Interviewer: The target is the putative sulfur carrier protein AF_0556 from Archaeoglobus fulgidus: MVVVDARGSYCPGPLMEMIKTLKQVEVGEVVEVLSSDESSAKDIPEWVKKAGHELVEVKKEEDYWRIVVKKLK

The starting binder is a nanobody, numbered sequentially along its chain: QVQLVESGGGLVQAGGSLRLSCAASGLDSDRHMPAWFRRAPGKEREFVAAIIDVVGFTYYADSVKGRFTISRDHAKNTVSLQMNSLRPEDTAVYYCAAISINYAGNLRDENAYDYWGQGTRVTVSA

Predicted complex (target, then binder):
Amino acid sequence: MVVVDARGSYCPGPLMEMIKTLKQVEVGEVVEVLSSDESSAKDIPEWVKKAGHELVEVKKEEDYWRIVVKKLK
Amino acid sequence: QVQLVESGGGLVQAGGSLRLSCAASGLDSDRHMPAWFRRAPGKEREFVAAIIDVVGFTYYADSVKGRFTISRDHAKNTVSLQMNSLRPEDTAVYYCAAISINYAGNLRDENAYDYWGQGTRVTVSA
């Protein structure tokens, strides 16, 4: 599992960092994104579905979002 | 070098529609994110809309959601803002802007944008 800590970044930073990381890992890898930006909770799941990957989890922690994605292709 | 030139502004009645265009030379979808901002009389410049070319995602200010649509035509090197159901509150000078993608800046913050057009005036009459 690869962790993308994008807390402290604003839209579209967390999304773009996740996309960059997904391009670098192999199919089947799990990527965890941490984001303090509220837009990430909508944008990341939407992109993940459009790109054909698996959205494993979206969880609001106390002051950030934790979003887990599995690369499918 | 990025150059942005807006057009399509004018006078329109409330409830009407207007399409703004931005001729965007030098704009690279891998490097730049285009956006529209506006400045109403006596107010600060505010975010209207942005598009992330590489994924086709769009973002809107709450005040314009459902009424405005941002789009990009790569073949024509243009960025457009379709404005429907216009209200007098939409009266402003509208600016085309662009920000570099590899940044930590807030896409809704005008201070994050590196490139600006001169603006096109939109007046919405009651």

What does the site look like?

Designer: A target loop presents Y10, C11 and P12. Helices supply G13, the hydrophobic L15, M16, I19 and W47, and the charged K42, D43, E46 and K50. None of these binders has been made or measured; all structures and outcomes are computed.

Interviewer: What does the first trial, M33V/I52W/Y59K, do?

Designer: Predicted affinity is essentially unchanged. The starting nanobody has no reliable placement on the target, and changing position 33 in CDR1 along with 52 and 59 in CDR2 doesn't supply one. The starting sequence remains the working design.

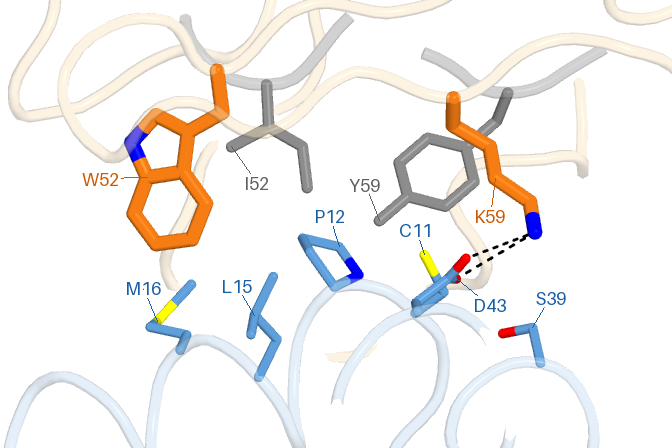
Binder substitutions Y59K and I52W with target C11, P12 and D43, showing old side chains in gray, new ones in orange and target residues in blue. Here and below, any dashes link polar atoms that lie close in one sampled model; a bond that most other predictions lack is treated as absent in the text.

Interviewer: What about G56W/F57R/N106F?

Designer: The predicted effect is negative. CDR2 gains bulk and a positive charge, and CDR3 an aromatic ring. The binding geometry stays uncertain, so no contact explains the decline.

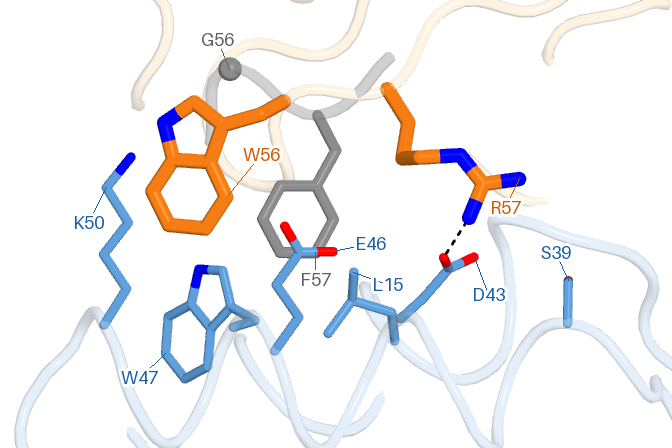
Binder substitutions F57R and G56W with target D43, E46, W47 and K50.

Interviewer: And V55D/N106F/L107I?

Designer: This is expected to be a weaker binder. It puts an acid at a hydrophobic CDR2 position and reshapes two CDR3 side chains, again without a trustworthy interface to interpret.

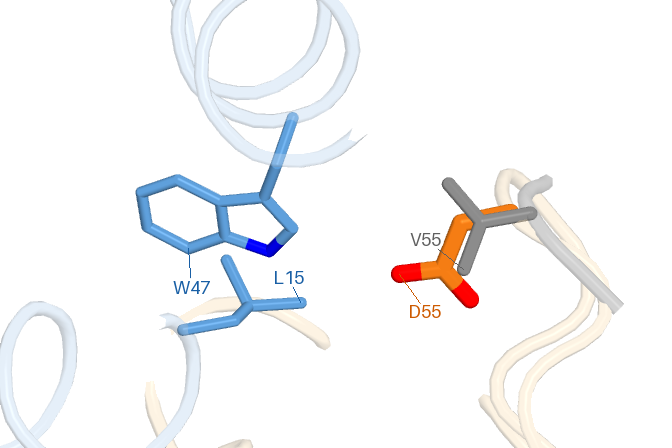
Binder substitution V55D with target L15 and W47, the old binder overlaid on the new pose.

Interviewer: How does F57H/Y59N/Y103M fare?

Designer: Predicted affinity decreases. Two CDR2 aromatics become smaller and more polar, and a CDR3 tyrosine becomes methionine, but the nanobody still finds no definite position.

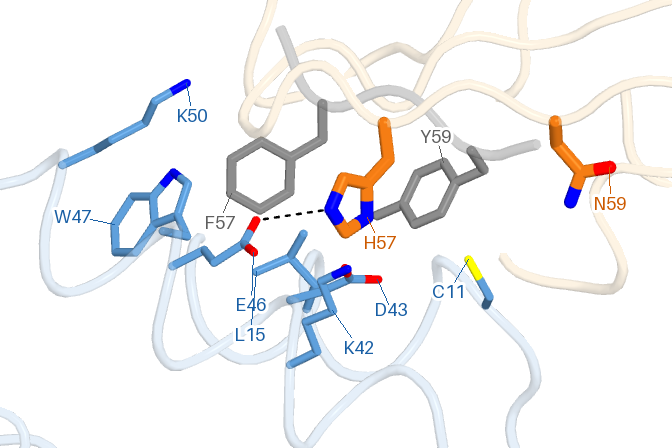
Binder substitutions F57H and Y59N with target C11, D43, E46 and W47.

Interviewer: What happens with F57M/I101L/Y103N?

Designer: The modelled interaction gets stronger, and this becomes the working design. A well-defined complex appears, with M57 in CDR2 lying against target D43, E46 and W47. Flexible methionine may fit beside the tryptophan and the carbon portions of the acids better than a rigid ring does. In CDR3, L101 and N103 make no consistent target contact, but they could affect loop shape, so the credit belongs to the whole set.

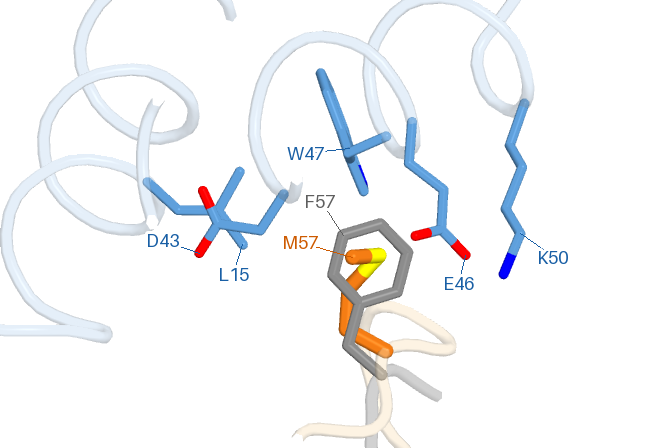
Binder substitution F57M with target D43, E46 and W47.

Interviewer: From there, what does I52W/M57V/N106M do?

Designer: Predicted affinity decreases sharply, and the placement becomes uncertain again. In the working design, binder I52 rests on target P12, binder M57 on the helix around W47, and binder N106 on target Y10. Tryptophan may crowd the proline and valine may fall short of the helix, though their effects can't be separated.

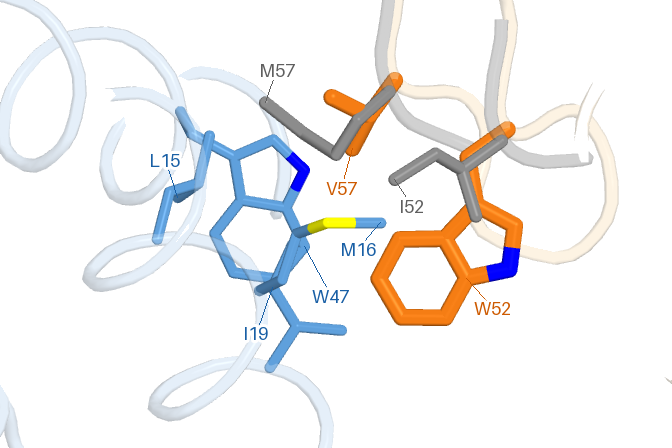
Binder substitutions M57V and I52W with target L15, M16, I19 and W47, the old binder overlaid on the new pose.

Interviewer: What about V55I alone?

Designer: It is expected to enhance affinity, and it is carried forward. This CDR2 valine contacts target M16 and I19; isoleucine keeps both and also reaches L15. The extra carbon plausibly fills out the packing against this hydrophobic stretch of helix.

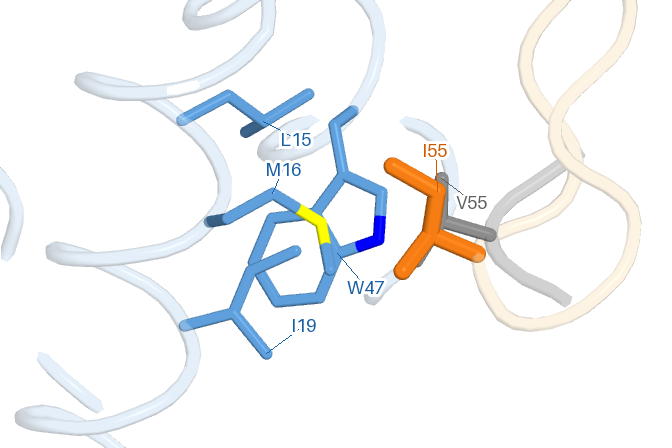
Binder substitution V55I with target L15, M16, I19 and W47.

Interviewer: And I55Y/G56K/N106M?

Designer: The modelled interaction gets much weaker, with no dependable arrangement left. Beforehand, binder I55 sits on the hydrophobic helix, the G56 backbone hydrogen-bonds to target K50, and binder N106 meets target Y10. Tyrosine may be too large for its patch, and the new lysine could repel K50.

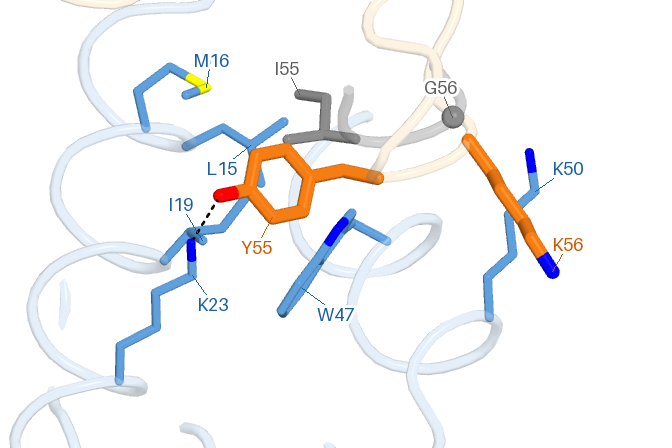
Binder substitutions I55Y and G56K with target L15, M16, I19 and K50.

Interviewer: How does M57N/N106M/R108Q compare?

Designer: It is expected to be a far weaker binder, and its position is unresolved. Binder R108 only grazes target S39 in the working design, so disturbed packing at 57 or 106 seems the likelier cause. Short, polar asparagine would be a poor replacement for methionine against target W47.

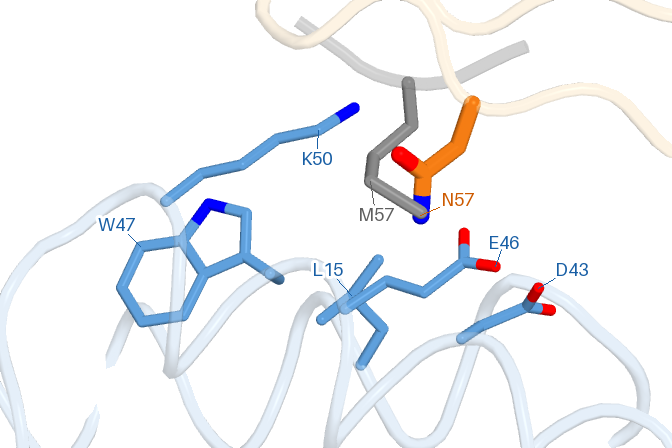
Binder substitution M57N with target D43, E46 and W47.

Interviewer: What comes of G56E/L101A/G105H?

Designer: The predicted effect is probably negative, so the working design stands. Binder E56 keeps the backbone hydrogen bond to target K50, and position 101 still has no lasting contact. Position 105 shifts from brushing target C11 and P12 to brushing Y10 and C11, while binder R108 gains a hydrogen bond to target S39. These contacts don't explain a loss.

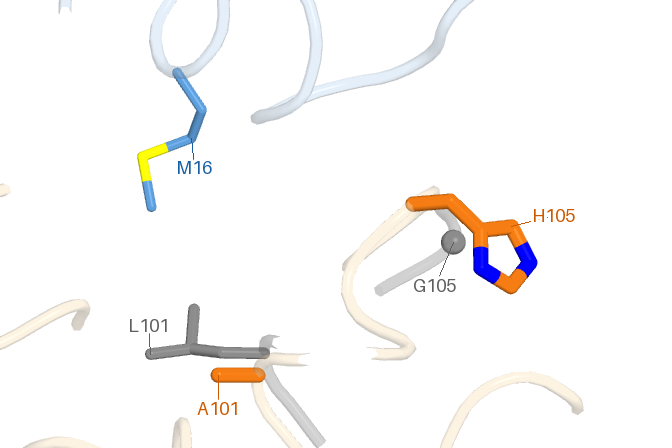
Binder substitutions G105H and L101A with target M16.

Interviewer: And G56W/M57N/R108Q?

Designer: Predicted affinity decreases greatly, and no clear complex forms. The binder again gives up the methionine that lies against target W47. Replacing G56 with tryptophan may also restrict the backbone that bonds to target K50, whereas binder R108 has only a faint contact to lose.

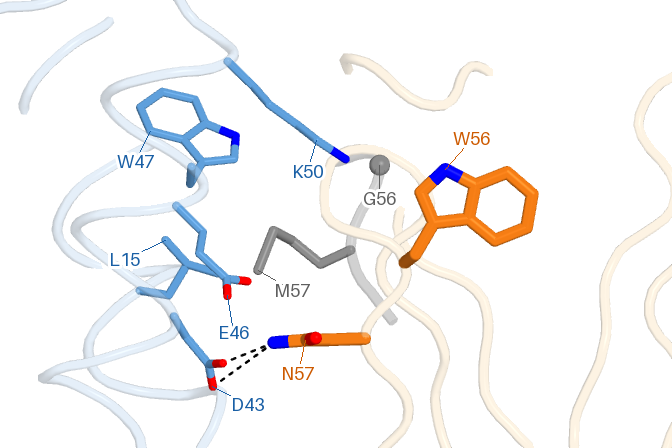
Binder substitutions M57N and G56W with target D43, E46, W47 and K50.

Interviewer: What does P34Y/N102D/L107R do?

Designer: The predicted effect is strongly negative. In CDR3, L107 packs against target C11 and P12 and makes a backbone-to-backbone hydrogen bond with C11. Arginine keeps the C11 contacts and adds a hydrogen bond to target S39, but loses P12.

Binder position 34 still has no regular contact, and D102 skims target K20. Binder I55 trades target M16 for W47, while binder L101 picks up M16. The interface seems to shift, and the new contacts apparently don't make up for the old.

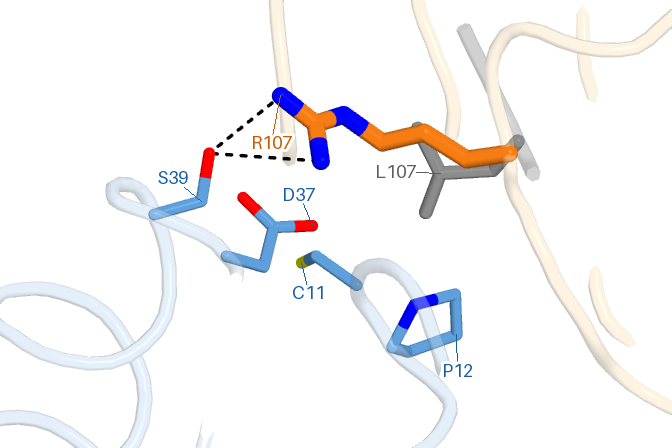
Binder substitution L107R with target C11, P12, D37 and S39.

Interviewer: How about M57V/N106W/L107T?

Designer: It is expected to reduce affinity substantially, and it leaves no reliable placement. Binder positions 57 and 107 both become short and beta-branched, which may cost reach toward the target's W47 helix and C11–P12 loop. The residue facing target Y10 also becomes much bulkier.

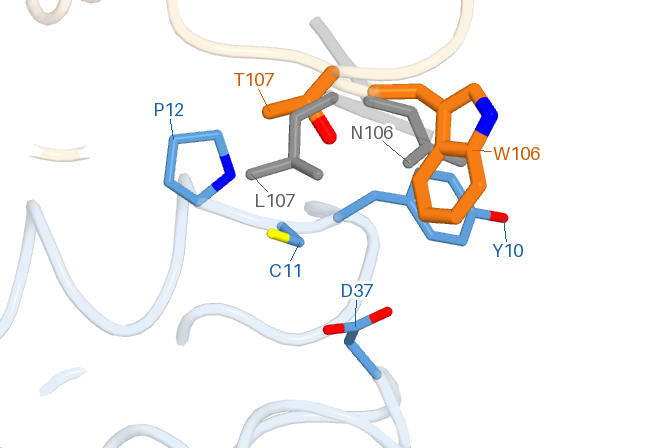
Binder substitutions L107T and N106W with target Y10, C11 and P12.

Interviewer: And M33Y/N106V/L107G?

Designer: The modelled interaction gets far weaker and loses its defined geometry. Binder M33 has no persistent contact in the working design, whereas N106 and L107 hold the target loop. Glycine removes the side chain covering C11 and P12, a plausible contributor.

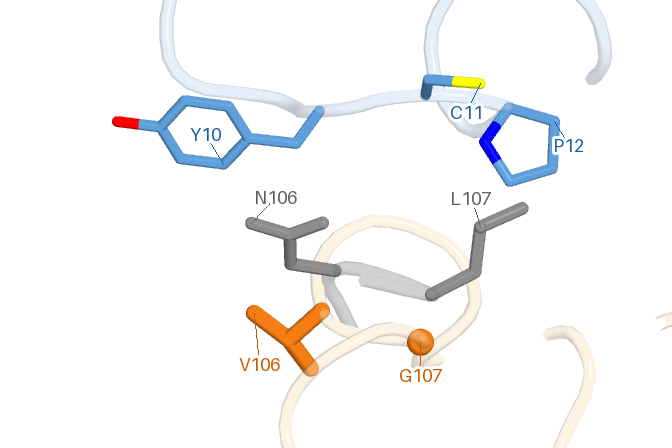
Binder substitutions L107G and N106V with target Y10, C11 and P12.

Interviewer: What does L107V do by itself?

Designer: Predicted affinity decreases. Valine retains the backbone hydrogen bond and packing with target C11 but no longer reaches P12. Elsewhere, binder I55 loses target M16 and binder Y59 stops packing against target D43. Binder K65 also moves away from the like-charged target K42, evidently without compensating. Leucine's length seems to help seat the whole interface.

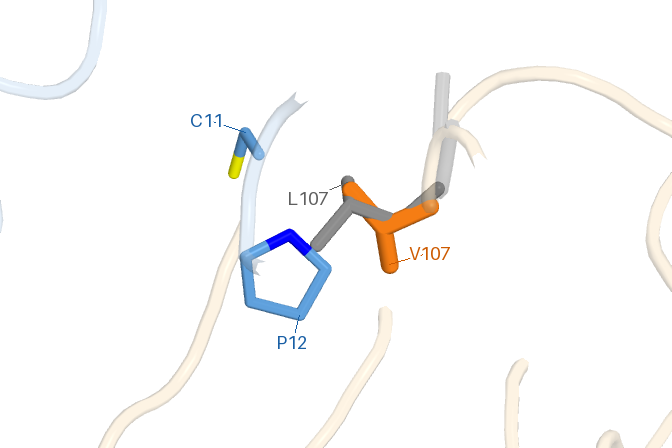
Binder substitution L107V with target C11 and P12.

Interviewer: What about P34F/G105N/N106H?

Designer: This is expected to be a stronger binder, and it becomes the working design. Binder H106 keeps the contact with target Y10, where a compact polar ring may suit the tyrosine. Binder N105 lightly touches Y10 as well as C11 and P12, while F34, like the proline, has no steady partner on the target. Binder I55 actually loses target L15 and M16, so the contacts don't fully explain the gain, and no single substitution can claim it.

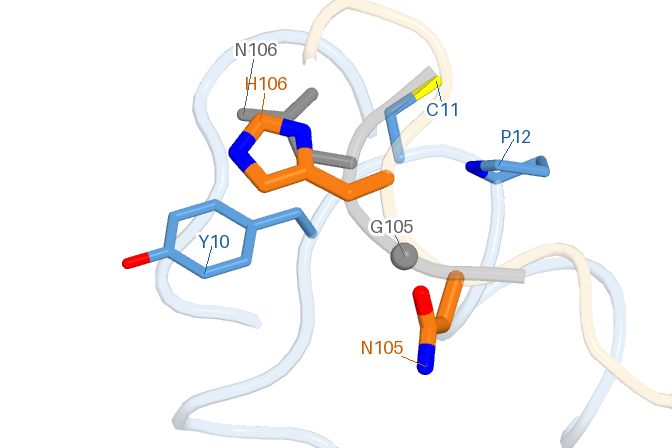
Binder substitutions N106H and G105N with target Y10, C11 and P12.

Interviewer: Which design is best overall?

Designer: That one, carrying P34F/V55I/F57M/I101L/Y103N/G105N/N106H. It has a confidently modelled interface and is predicted to bind far more strongly than the start. Its sequence is: QVQLVESGGGLVQAGGSLRLSCAASGLDSDRHMFAWFRRAPGKEREFVAAIIDVIGMTYYADSVKGRFTISRDHAKNTVSLQMNSLRPEDTAVYYCAAISLNNANHLRDENAYDYWGQGTRVTVSA

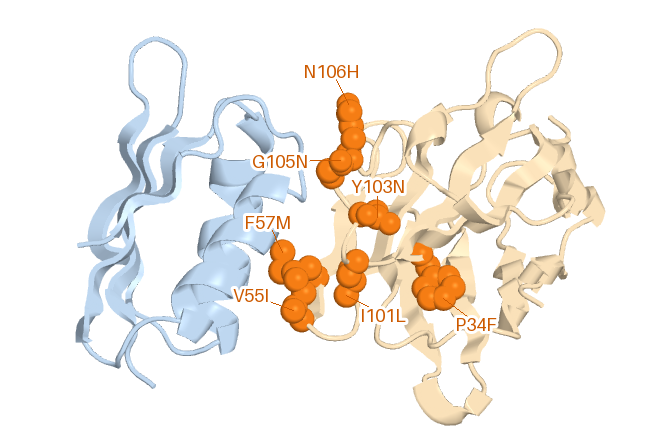
The whole final complex, with the target in pale blue, the binder in pale orange and side chains that differ from the start as orange spheres.

Interviewer: So what does this target want from a binder?

Designer: The predictions favor gripping the loop and helices together. At the loop, they favor leucine at binder position 107, bonding to the backbone of target C11 and long enough to reach P12. Hydrophobic binder residues M33 and I52 also cover that proline, and binder H106 lies against target Y10.

On the helices, they favor medium-sized hydrophobic side chains: binder I55 against target I19, and flexible M57 against target D43, E46 and W47. Glycine suits binder position 56, whose backbone bonds to target K50. Binder Y59 packs against target C11 and D43 and hydrogen-bonds to the latter.

The clearest thing to avoid is shortening binder L107. With less certainty, since these substitutions come in combinations, the predictions also disfavor arginine at 107, short side chains at 57, tyrosine at 55, bulky or charged residues at 56, and hydrophobic replacements at 106.